Scientist: The target is a bacterial PTS EIIB type-3 domain-containing protein: MKKIFLFCDAGMSTSLLVSKMLEVVNKHNLDIHIEANPCIKAQALIQDQKPDCVLLGPQVRFMLGKMEDICKPLNIPVDAIDSVAYGAMDGEKVLKSAIRMIKKSQAK

The starting nanobody, numbered sequentially, is: EVQLVESGGGLVQPGGSLRLSCAASGRVTSDDLFAWYRQAPGKGRELVAGIGDDGRTDYADSVKGRFTISRDNAKNTLYLQMNSLRPEDTAVYYCVAFVFEYDPRTGEWTLIGAYWGQGTLVTVSS

In silico complex, binder last:
């Protein structure tokens, strides 16, 4: 089972995006777990649970450099969510991007 | 152990400018991240601008092109230059620091916490 973790302090908007992504997971019967948490918990959750992919809400993209410092030694891909996809709550586009990141990290 | 004090708020007419300052004290370093949030009456707190330890900046869509975040690491001070102010920019503005520690024995970063200032009121009105 692949794990995708989202981090954002925008609360309700991130929960809706995760719900939209889960609709796609359920429709296609994918073996993927998705959850969202506040950015303050990111370092601990990443180190403890070792997700396969980390996504940052566009509002906290300024944290990307630090998240790369945390994730790179763990070989975990991390990127910010495209702001257009986030604003549109385009769960399919965000999920496809996360899956692409996971596949790229495994194709070494 | 981290304190943030905002200043520079006030009453300004639409189209005007203000510069907010946030003086950080305590255990802050150039490795920490900073942001400005705001909260309008009756609304939730929203991100306005953020700045990373690598100098990368991000802005809410509603303020892009009008607001500029910057930091002076030597003075541990964060700034928000607000131009072309609109009535909808009226809010209490908060500075926040995301404070990290590095352990040279393990090579790991730890997020210690997020520290918030008390806020400074900006009123944009005729």
């Amino acid at each position: 089972m692949k794990k995708i973790f989202l981090f954002c302090d925008a609360g309700m908007s991130t929960s809706l995006l995760v719900s939209k992504m889960l609709e796609v997971v359920n429709k296609h019967n994918l073996d993927i777990h998705i959850e969202a948490n506040p950015c303050i918990k990111a370092q601990a959750l990443i180190q403890d649970q070792k997700p396969d992919c980390v996504l940052l809400g566009p509002q906290v993209r300024f944290m990307l450099g630090k998240m790369e410092d945390i994730c790179k030694p763990l070989n975990i891909p991390v990127d910010a969510i495209d702001s257009v996809a986030y604003g549109a709550m385009d769960g399919e586009k965000v999920l496809k991007s996360a899956i692409r990141m996971i596949k790229k990290s495994q194709a070494k | 152990e981290v304190q943030l004090v905002e200043s520079g708020g006030g009453l300004v007419q639409p189209g005007g400018s203000l510069r907010l300052s946030c003086a950080a004290s305590g255990r802050v370093t150039s490795d920490d991240l900073f942001a400005w949030y705001r909260q309008a009456p009756g609304k939730g707190r929203e991100l306005v601008a953020g700045i990373g330890d690598d100098g990368r900046t991000d802005y809410a869509d509603s303020v892009k092109g009008r607001f500029t975040i910057s930091r002076d690491n030597a003075k541990n001070t964060l700034y928000l230059q607000m131009n072309s102010l609109r009535p909808e920019d009226t809010a209490v503005y908060y500075c926040v620091a995301f404070v990290f520690e590095y352990d040279p024995r393990t090579g790991e970063w730890t997020l210690i916490g997020a520290y918030w200032g008390q806020g400074t009121l900006v009123t944009v009105s005729s």

Colleague: Every structure and outcome here is a computed prediction, not a laboratory measurement.

Scientist: The first step is p.Gly50Phe in the binder's CDR2, where glycine grazes target Phe62. Is it a predicted improvement?

Colleague: No, it's a large step backward. No reliable pose emerges, perhaps because the ring lacks room.

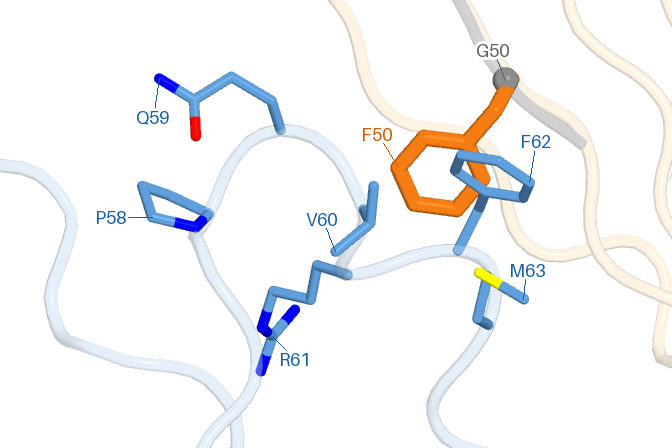
Edit p.Gly50Phe overlaid on the earlier pose, with the old residue gray, the new orange, and target Pro58 through Met63 blue. Dashes in these pictures mark polar contacts in a single prediction; the text counts only contacts that most of the models share.

Scientist: In CDR3, Phe98 rests on target Met63. Does predicted binding rise after p.Phe98Tyr?

Colleague: Yes, it rises, making this the incumbent. Tyrosine keeps that contact. Binder Trp109 gains a backbone hydrogen bond to target Gln47 and packing on Ile70, while binder Asp58 loses its packing on target Phe62. The benefit may be indirect.

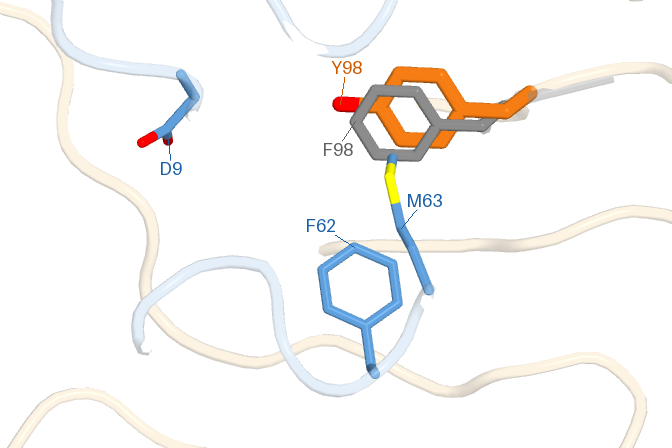
Edit p.Phe98Tyr with target Asp9, Phe62 and Met63.

Scientist: Binder Phe100 lies against target Lys66, while binder Leu111 meets target Ile40 and makes a backbone hydrogen bond to Gln43. Up, down or flat for p.Phe100Gln with p.Leu111Tyr?

Colleague: Predicted binding goes far down, with no dependable pose. Hydrophobic packing may suffer, but neither edit can be blamed alone.

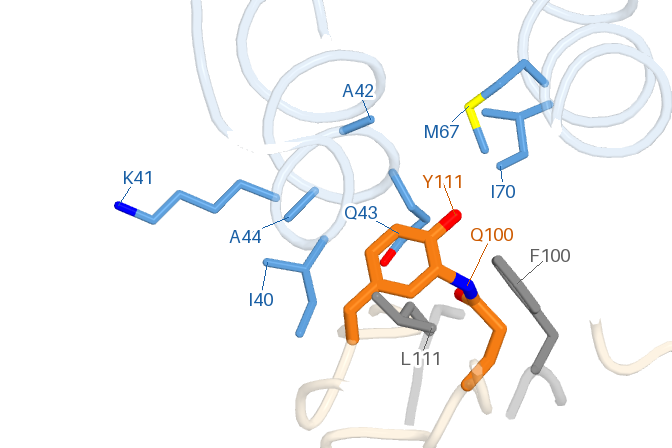
Edits p.Phe100Gln and p.Leu111Tyr overlaid on the earlier pose, with target Ile40, Gln43 and Ile70.

Scientist: Next, p.Leu33Ile comes with p.Gly50Lys. In CDR1, Leu33 touches target Met63 and Lys66; the glycine skims target Phe62. Help, hindrance or neither?

Colleague: A large predicted hindrance. The placement becomes uncertain, and either the altered branching or the long, charged lysine could be responsible.

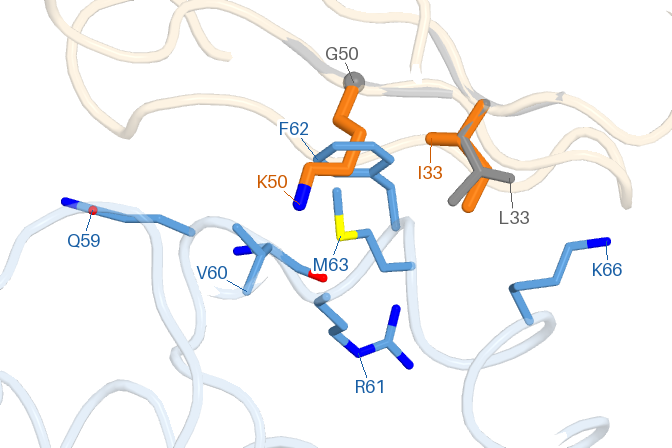
Edits p.Leu33Ile and p.Gly50Lys overlaid on the earlier pose, with target Phe62, Met63 and Lys66.

Scientist: What's the verdict on p.Phe34His, at a CDR1 residue that only brushes target Phe62?

Colleague: Unfavorable: much weaker predicted binding, without a trustworthy pose. So faint a contact explains little; a polar ring may unsettle the nanobody's own core.

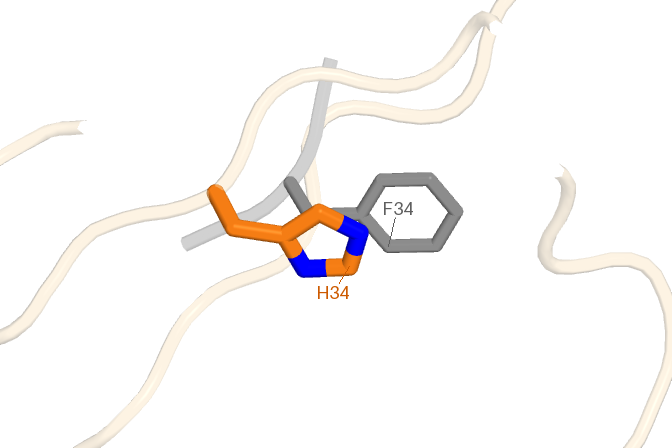
Close-up of p.Phe34His.

Scientist: Does p.Leu33Ser, replacing the leucine against target Met63 and Lys66, improve on the incumbent?

Colleague: No, it's a large predicted setback, with no convincing pose. Small, polar serine presumably cannot replace leucine's packing in this setting.

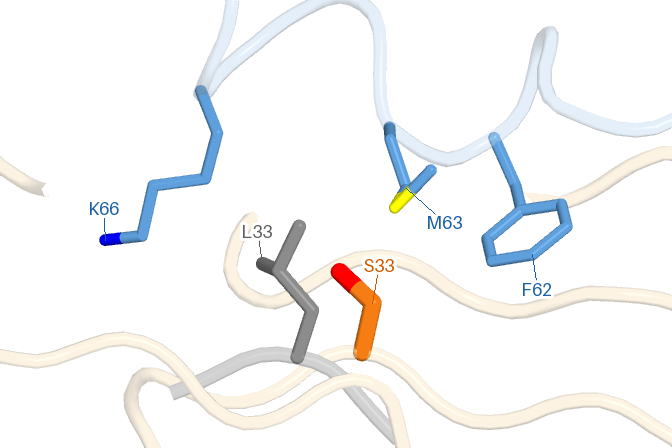
Edit p.Leu33Ser with target Phe62, Met63 and Lys66.

Scientist: In CDR3, Thr106 has no lasting target contact. Does modelled binding rise after p.Thr106Arg?

Colleague: No, it stays flat, and the edit is dropped. Arginine finds no steady partner either, probably leaving its charge irrelevant.

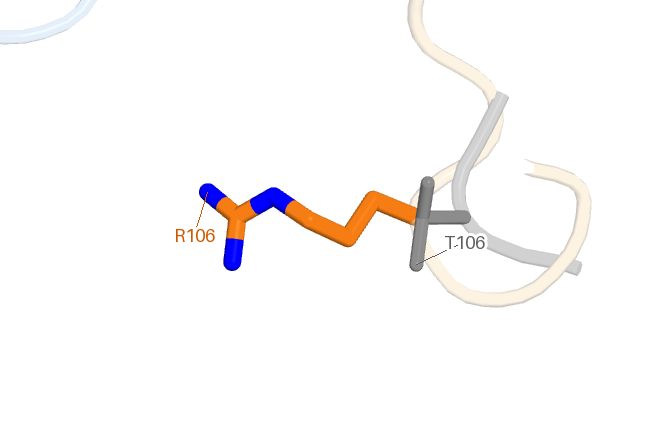
Close-up of p.Thr106Arg.

Scientist: Binder Phe34 brushes target Phe62, and CDR2's Asp53 forms a salt bridge with target Lys66 near the like-charged Asp69. Which way does binding go with p.Phe34Tyr and p.Asp53Ser?

Colleague: Far down in the prediction, with the pose unresolved. Losing the bridge could outweigh any relief from repulsion, though tyrosine's added hydroxyl could also be responsible.

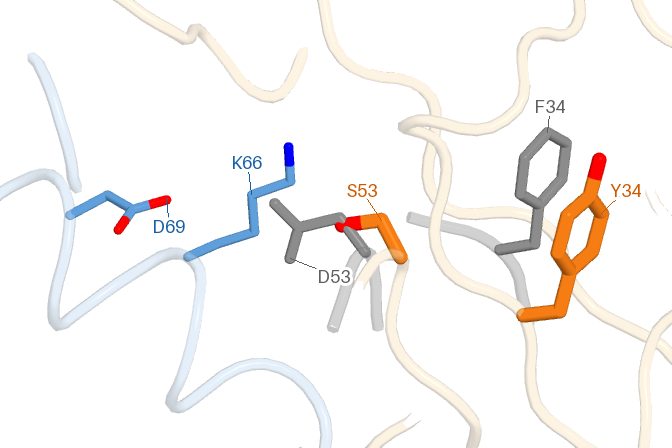
Edits p.Phe34Tyr and p.Asp53Ser with target Lys66 and Asp69.

Scientist: Does p.Gly50Asn, at the glycine beside target Phe62, help or hinder?

Colleague: It's predicted to hinder greatly. No reliable arrangement appears, suggesting that even a modest polar side chain fits poorly.

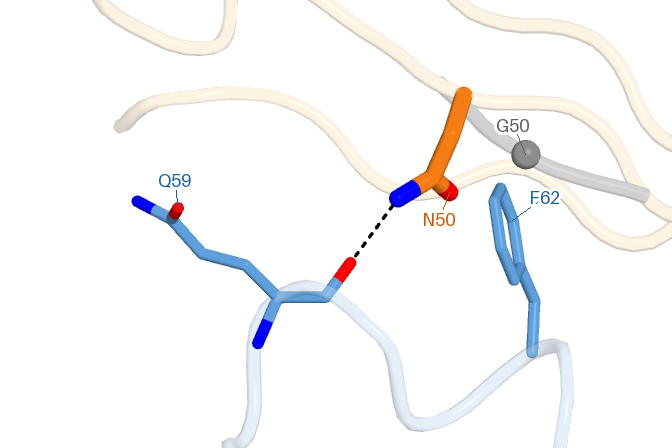
Edit p.Gly50Asn with target Gln59 and Phe62.

Scientist: In CDR3, Trp109 lies across target Lys66, Asp69 and Ile70, with backbone hydrogen bonds to Gln43 and Gln47. Your verdict on p.Trp109Met?

Colleague: Unfavorable: far weaker computed binding, and no settled pose. Flexible methionine probably cannot cover that helix as the broad indole does.

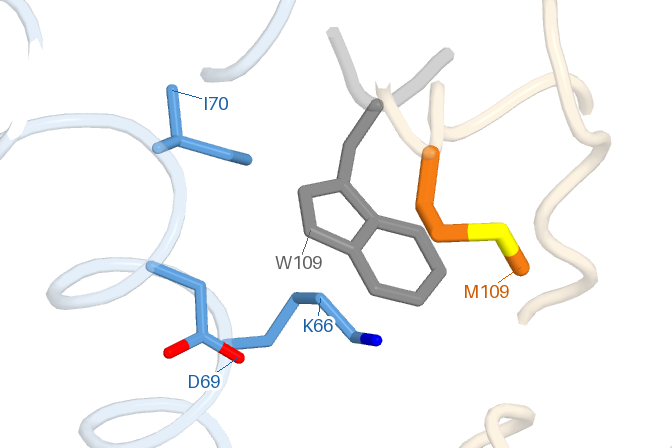
Edit p.Trp109Met overlaid on the earlier pose, with target Lys66, Asp69 and Ile70.

Scientist: Binder Gly50 and Ile51 both graze target Phe62. Is p.Gly50Tyr with p.Ile51Thr an improvement?

Colleague: No, it's predicted to be much worse, and cannot be placed reliably. Crowding at binder position 50 would fit earlier steps, but threonine's share is unknown.

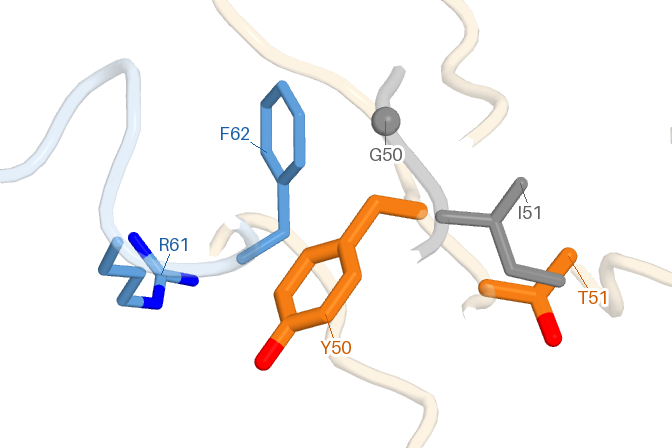
Edits p.Gly50Tyr and p.Ile51Thr with target Arg61 and Phe62.

Scientist: Does expected binding rise with the smaller p.Gly50Val, at that same light contact with target Phe62?

Colleague: No, it falls steeply, again without a credible pose. The site may need glycine's tiny size or its backbone freedom.

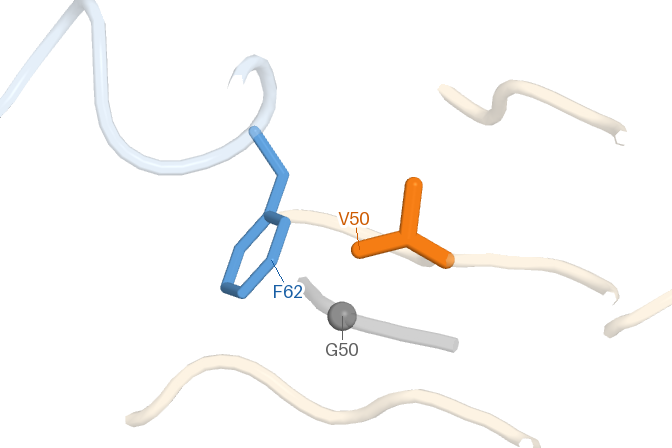
Edit p.Gly50Val with target Phe62.

Scientist: In CDR3, Thr110 just reaches target Gln43. Up, down or flat for p.Thr110Ala?

Colleague: Down, as modelled. Alanine keeps that faint contact, and binder Glu108 gains a hydrogen bond to target Gln47, but binder Trp109 loses its own. Binder Leu33 and Arg56 also come off target Lys66 and Leu64, respectively. Threonine may help shape the loop.

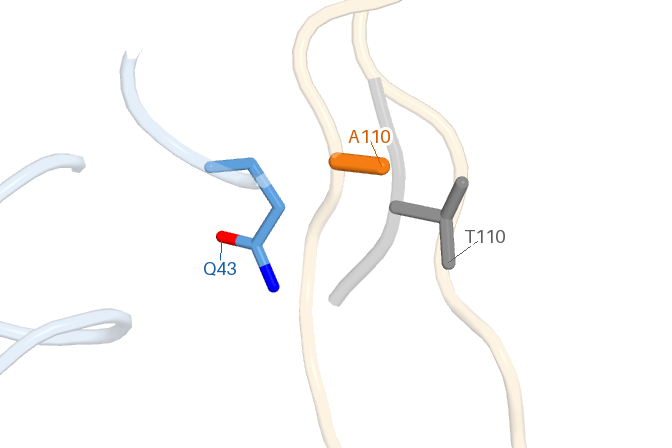
Edit p.Thr110Ala with target Gln43.

Scientist: Binder Leu33 rests on target Met63 and Lys66, while CDR2's Asp58 skims target Pro58, Arg61 and Phe62. Is p.Leu33Ser with p.Asp58Ser a help, a hindrance or neither?

Colleague: A predicted help, and both edits join the incumbent. Binder Ser58 nestles against target Gln59, Arg61 and Phe62, hydrogen bonding to their backbone, and binder Ser33 meets that phenylalanine. Binder Leu47 reaches target Asp9, and binder Phe100 replaces Tyr98 on target Met63. Since p.Leu33Ser alone fares badly, p.Asp58Ser seems to make the difference, perhaps because a hydroxyl can donate hydrogen bonds where a carboxylate cannot.

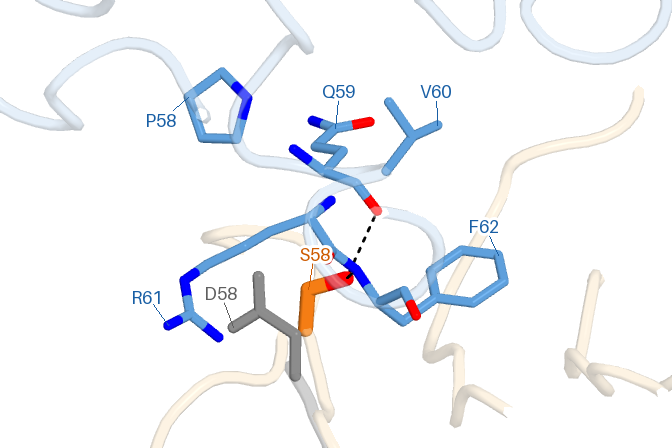
Edit p.Asp58Ser with target Pro58 through Phe62.

Scientist: What's the verdict on p.Phe34Leu, where the ring still only brushes target Phe62?

Colleague: Indifferent: no real predicted change, so the incumbent stays. Leucine keeps the glancing contact, and binder Leu47 gains packing on target Phe62. Another hydrophobic residue apparently serves here.

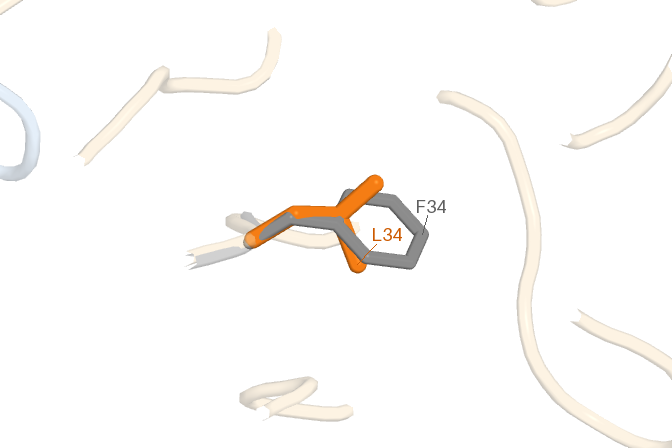
Close-up of p.Phe34Leu.

Scientist: In CDR3, Glu108 hardly reaches target Gln47. Does p.Glu108Tyr improve on the incumbent?

Colleague: No, it's predicted to be on par and isn't kept. Tyrosine settles against target Gln47 and Leu74, but the added contact brings no evident gain.

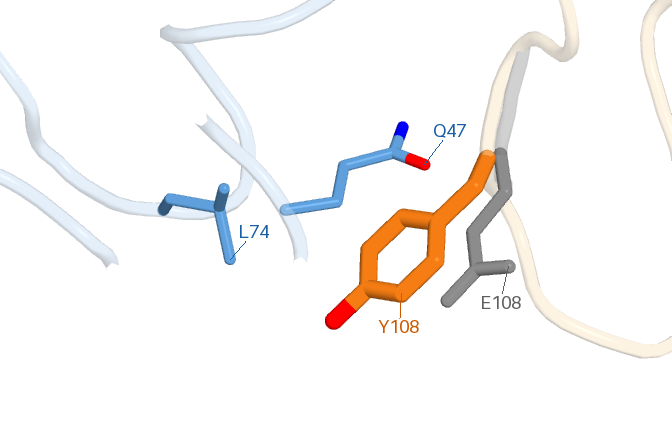
Edit p.Glu108Tyr with target Gln47 and Leu74.

Scientist: Binder Ser58 bonds to the backbone of target Gln59, Arg61 and Phe62, and binder Tyr98 now leans on that phenylalanine. Does predicted binding rise after p.Ser58Asp with p.Tyr98Lys?

Colleague: No, it falls sharply, leaving no dependable pose. Both edits put charges into close contacts, plausibly costing hydrogen bonds and ring packing, but their effects aren't separated.

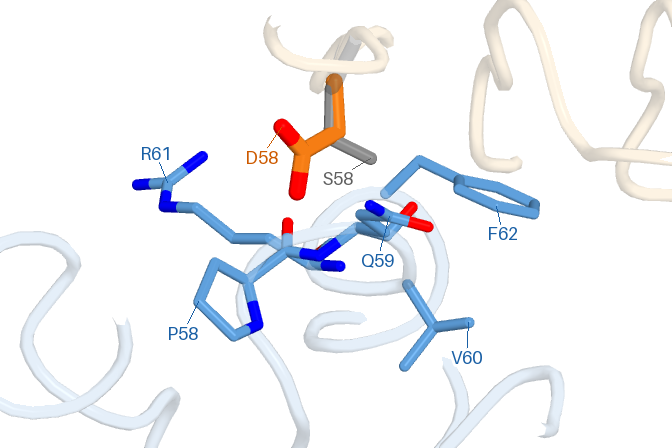
Edit p.Ser58Asp overlaid on the earlier pose, with target Pro58 through Phe62.

Scientist: Binder Phe34 grazes target Phe62, and CDR3's Ala114 sits against target Ile40. Up, down or flat for p.Phe34Leu with p.Ala114Gln?

Colleague: Up in the prediction, and both are kept. Each position retains its contact. Binder Leu47 gains target Phe62 and binder Tyr98 gains target Ile40, while binder Trp109 loses target Ile70. Leucine alone is neutral, so glutamine likely supplies the gain, at least in this pairing, perhaps by fitting more fully around target Ile40.

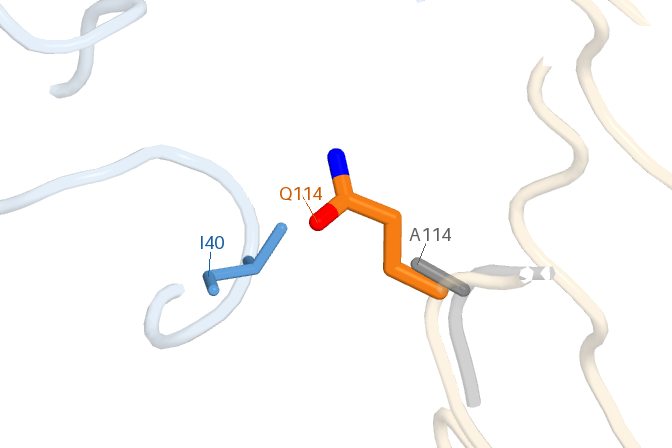
Edit p.Ala114Gln with target Ile40.

Scientist: Binder Trp109 now covers target Lys66 and Asp69, with a backbone hydrogen bond to Gln47. Does p.Trp109Met help or hinder here?

Colleague: It's a large predicted hindrance. Methionine touches target Asp69 and makes a backbone hydrogen bond to Gln43, but loses target Lys66 and Gln47. The indole's breadth again seems important.

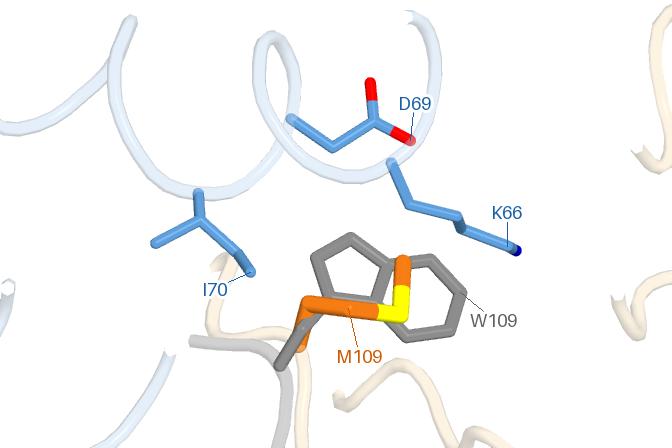
Edit p.Trp109Met with target Lys66, Asp69 and Ile70.

Scientist: Which design comes out best?

Colleague: The one carrying p.Leu33Ser, p.Phe34Leu, p.Asp58Ser, p.Phe98Tyr and p.Ala114Gln, predicted to bind far better than the start, with a confidently modelled interface: EVQLVESGGGLVQPGGSLRLSCAASGRVTSDDSLAWYRQAPGKGRELVAGIGDDGRTSYADSVKGRFTISRDNAKNTLYLQMNSLRPEDTAVYYCVAYVFEYDPRTGEWTLIGQYWGQGTLVTVSS

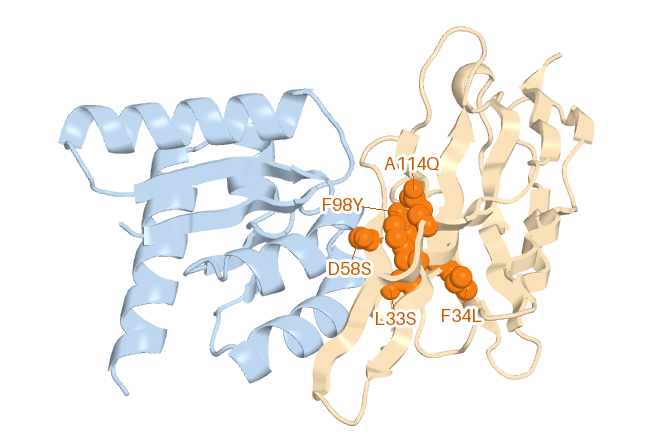
The final complex, with the target pale blue, the binder pale orange and the changed side chains as orange spheres.

Scientist: What does this target want from a binder?

Colleague: Along the target's Gln59 to Phe62 stretch, the predictions favor a small hydrogen bond donor at binder position 58, with Gly50 preserved and framework Tyr37 and Leu47 reaching target Asp9. On the helices they favor aromatics: binder Tyr98 against target Ile40 and Phe62, binder Phe100 against target Met63 and Lys66, and binder Trp109 across target Lys66 and Asp69. Binder Asp53 supplies a negative partner for that lysine, and binder Leu111 and Gln114 add packing on target Ile40.

Within the binder, they disfavor every side chain tried at position 50, histidine at 34, methionine at 109 and alanine at 110. Ser33 is favored only alongside Ser58, so an edit should be judged with the residues that accompany it.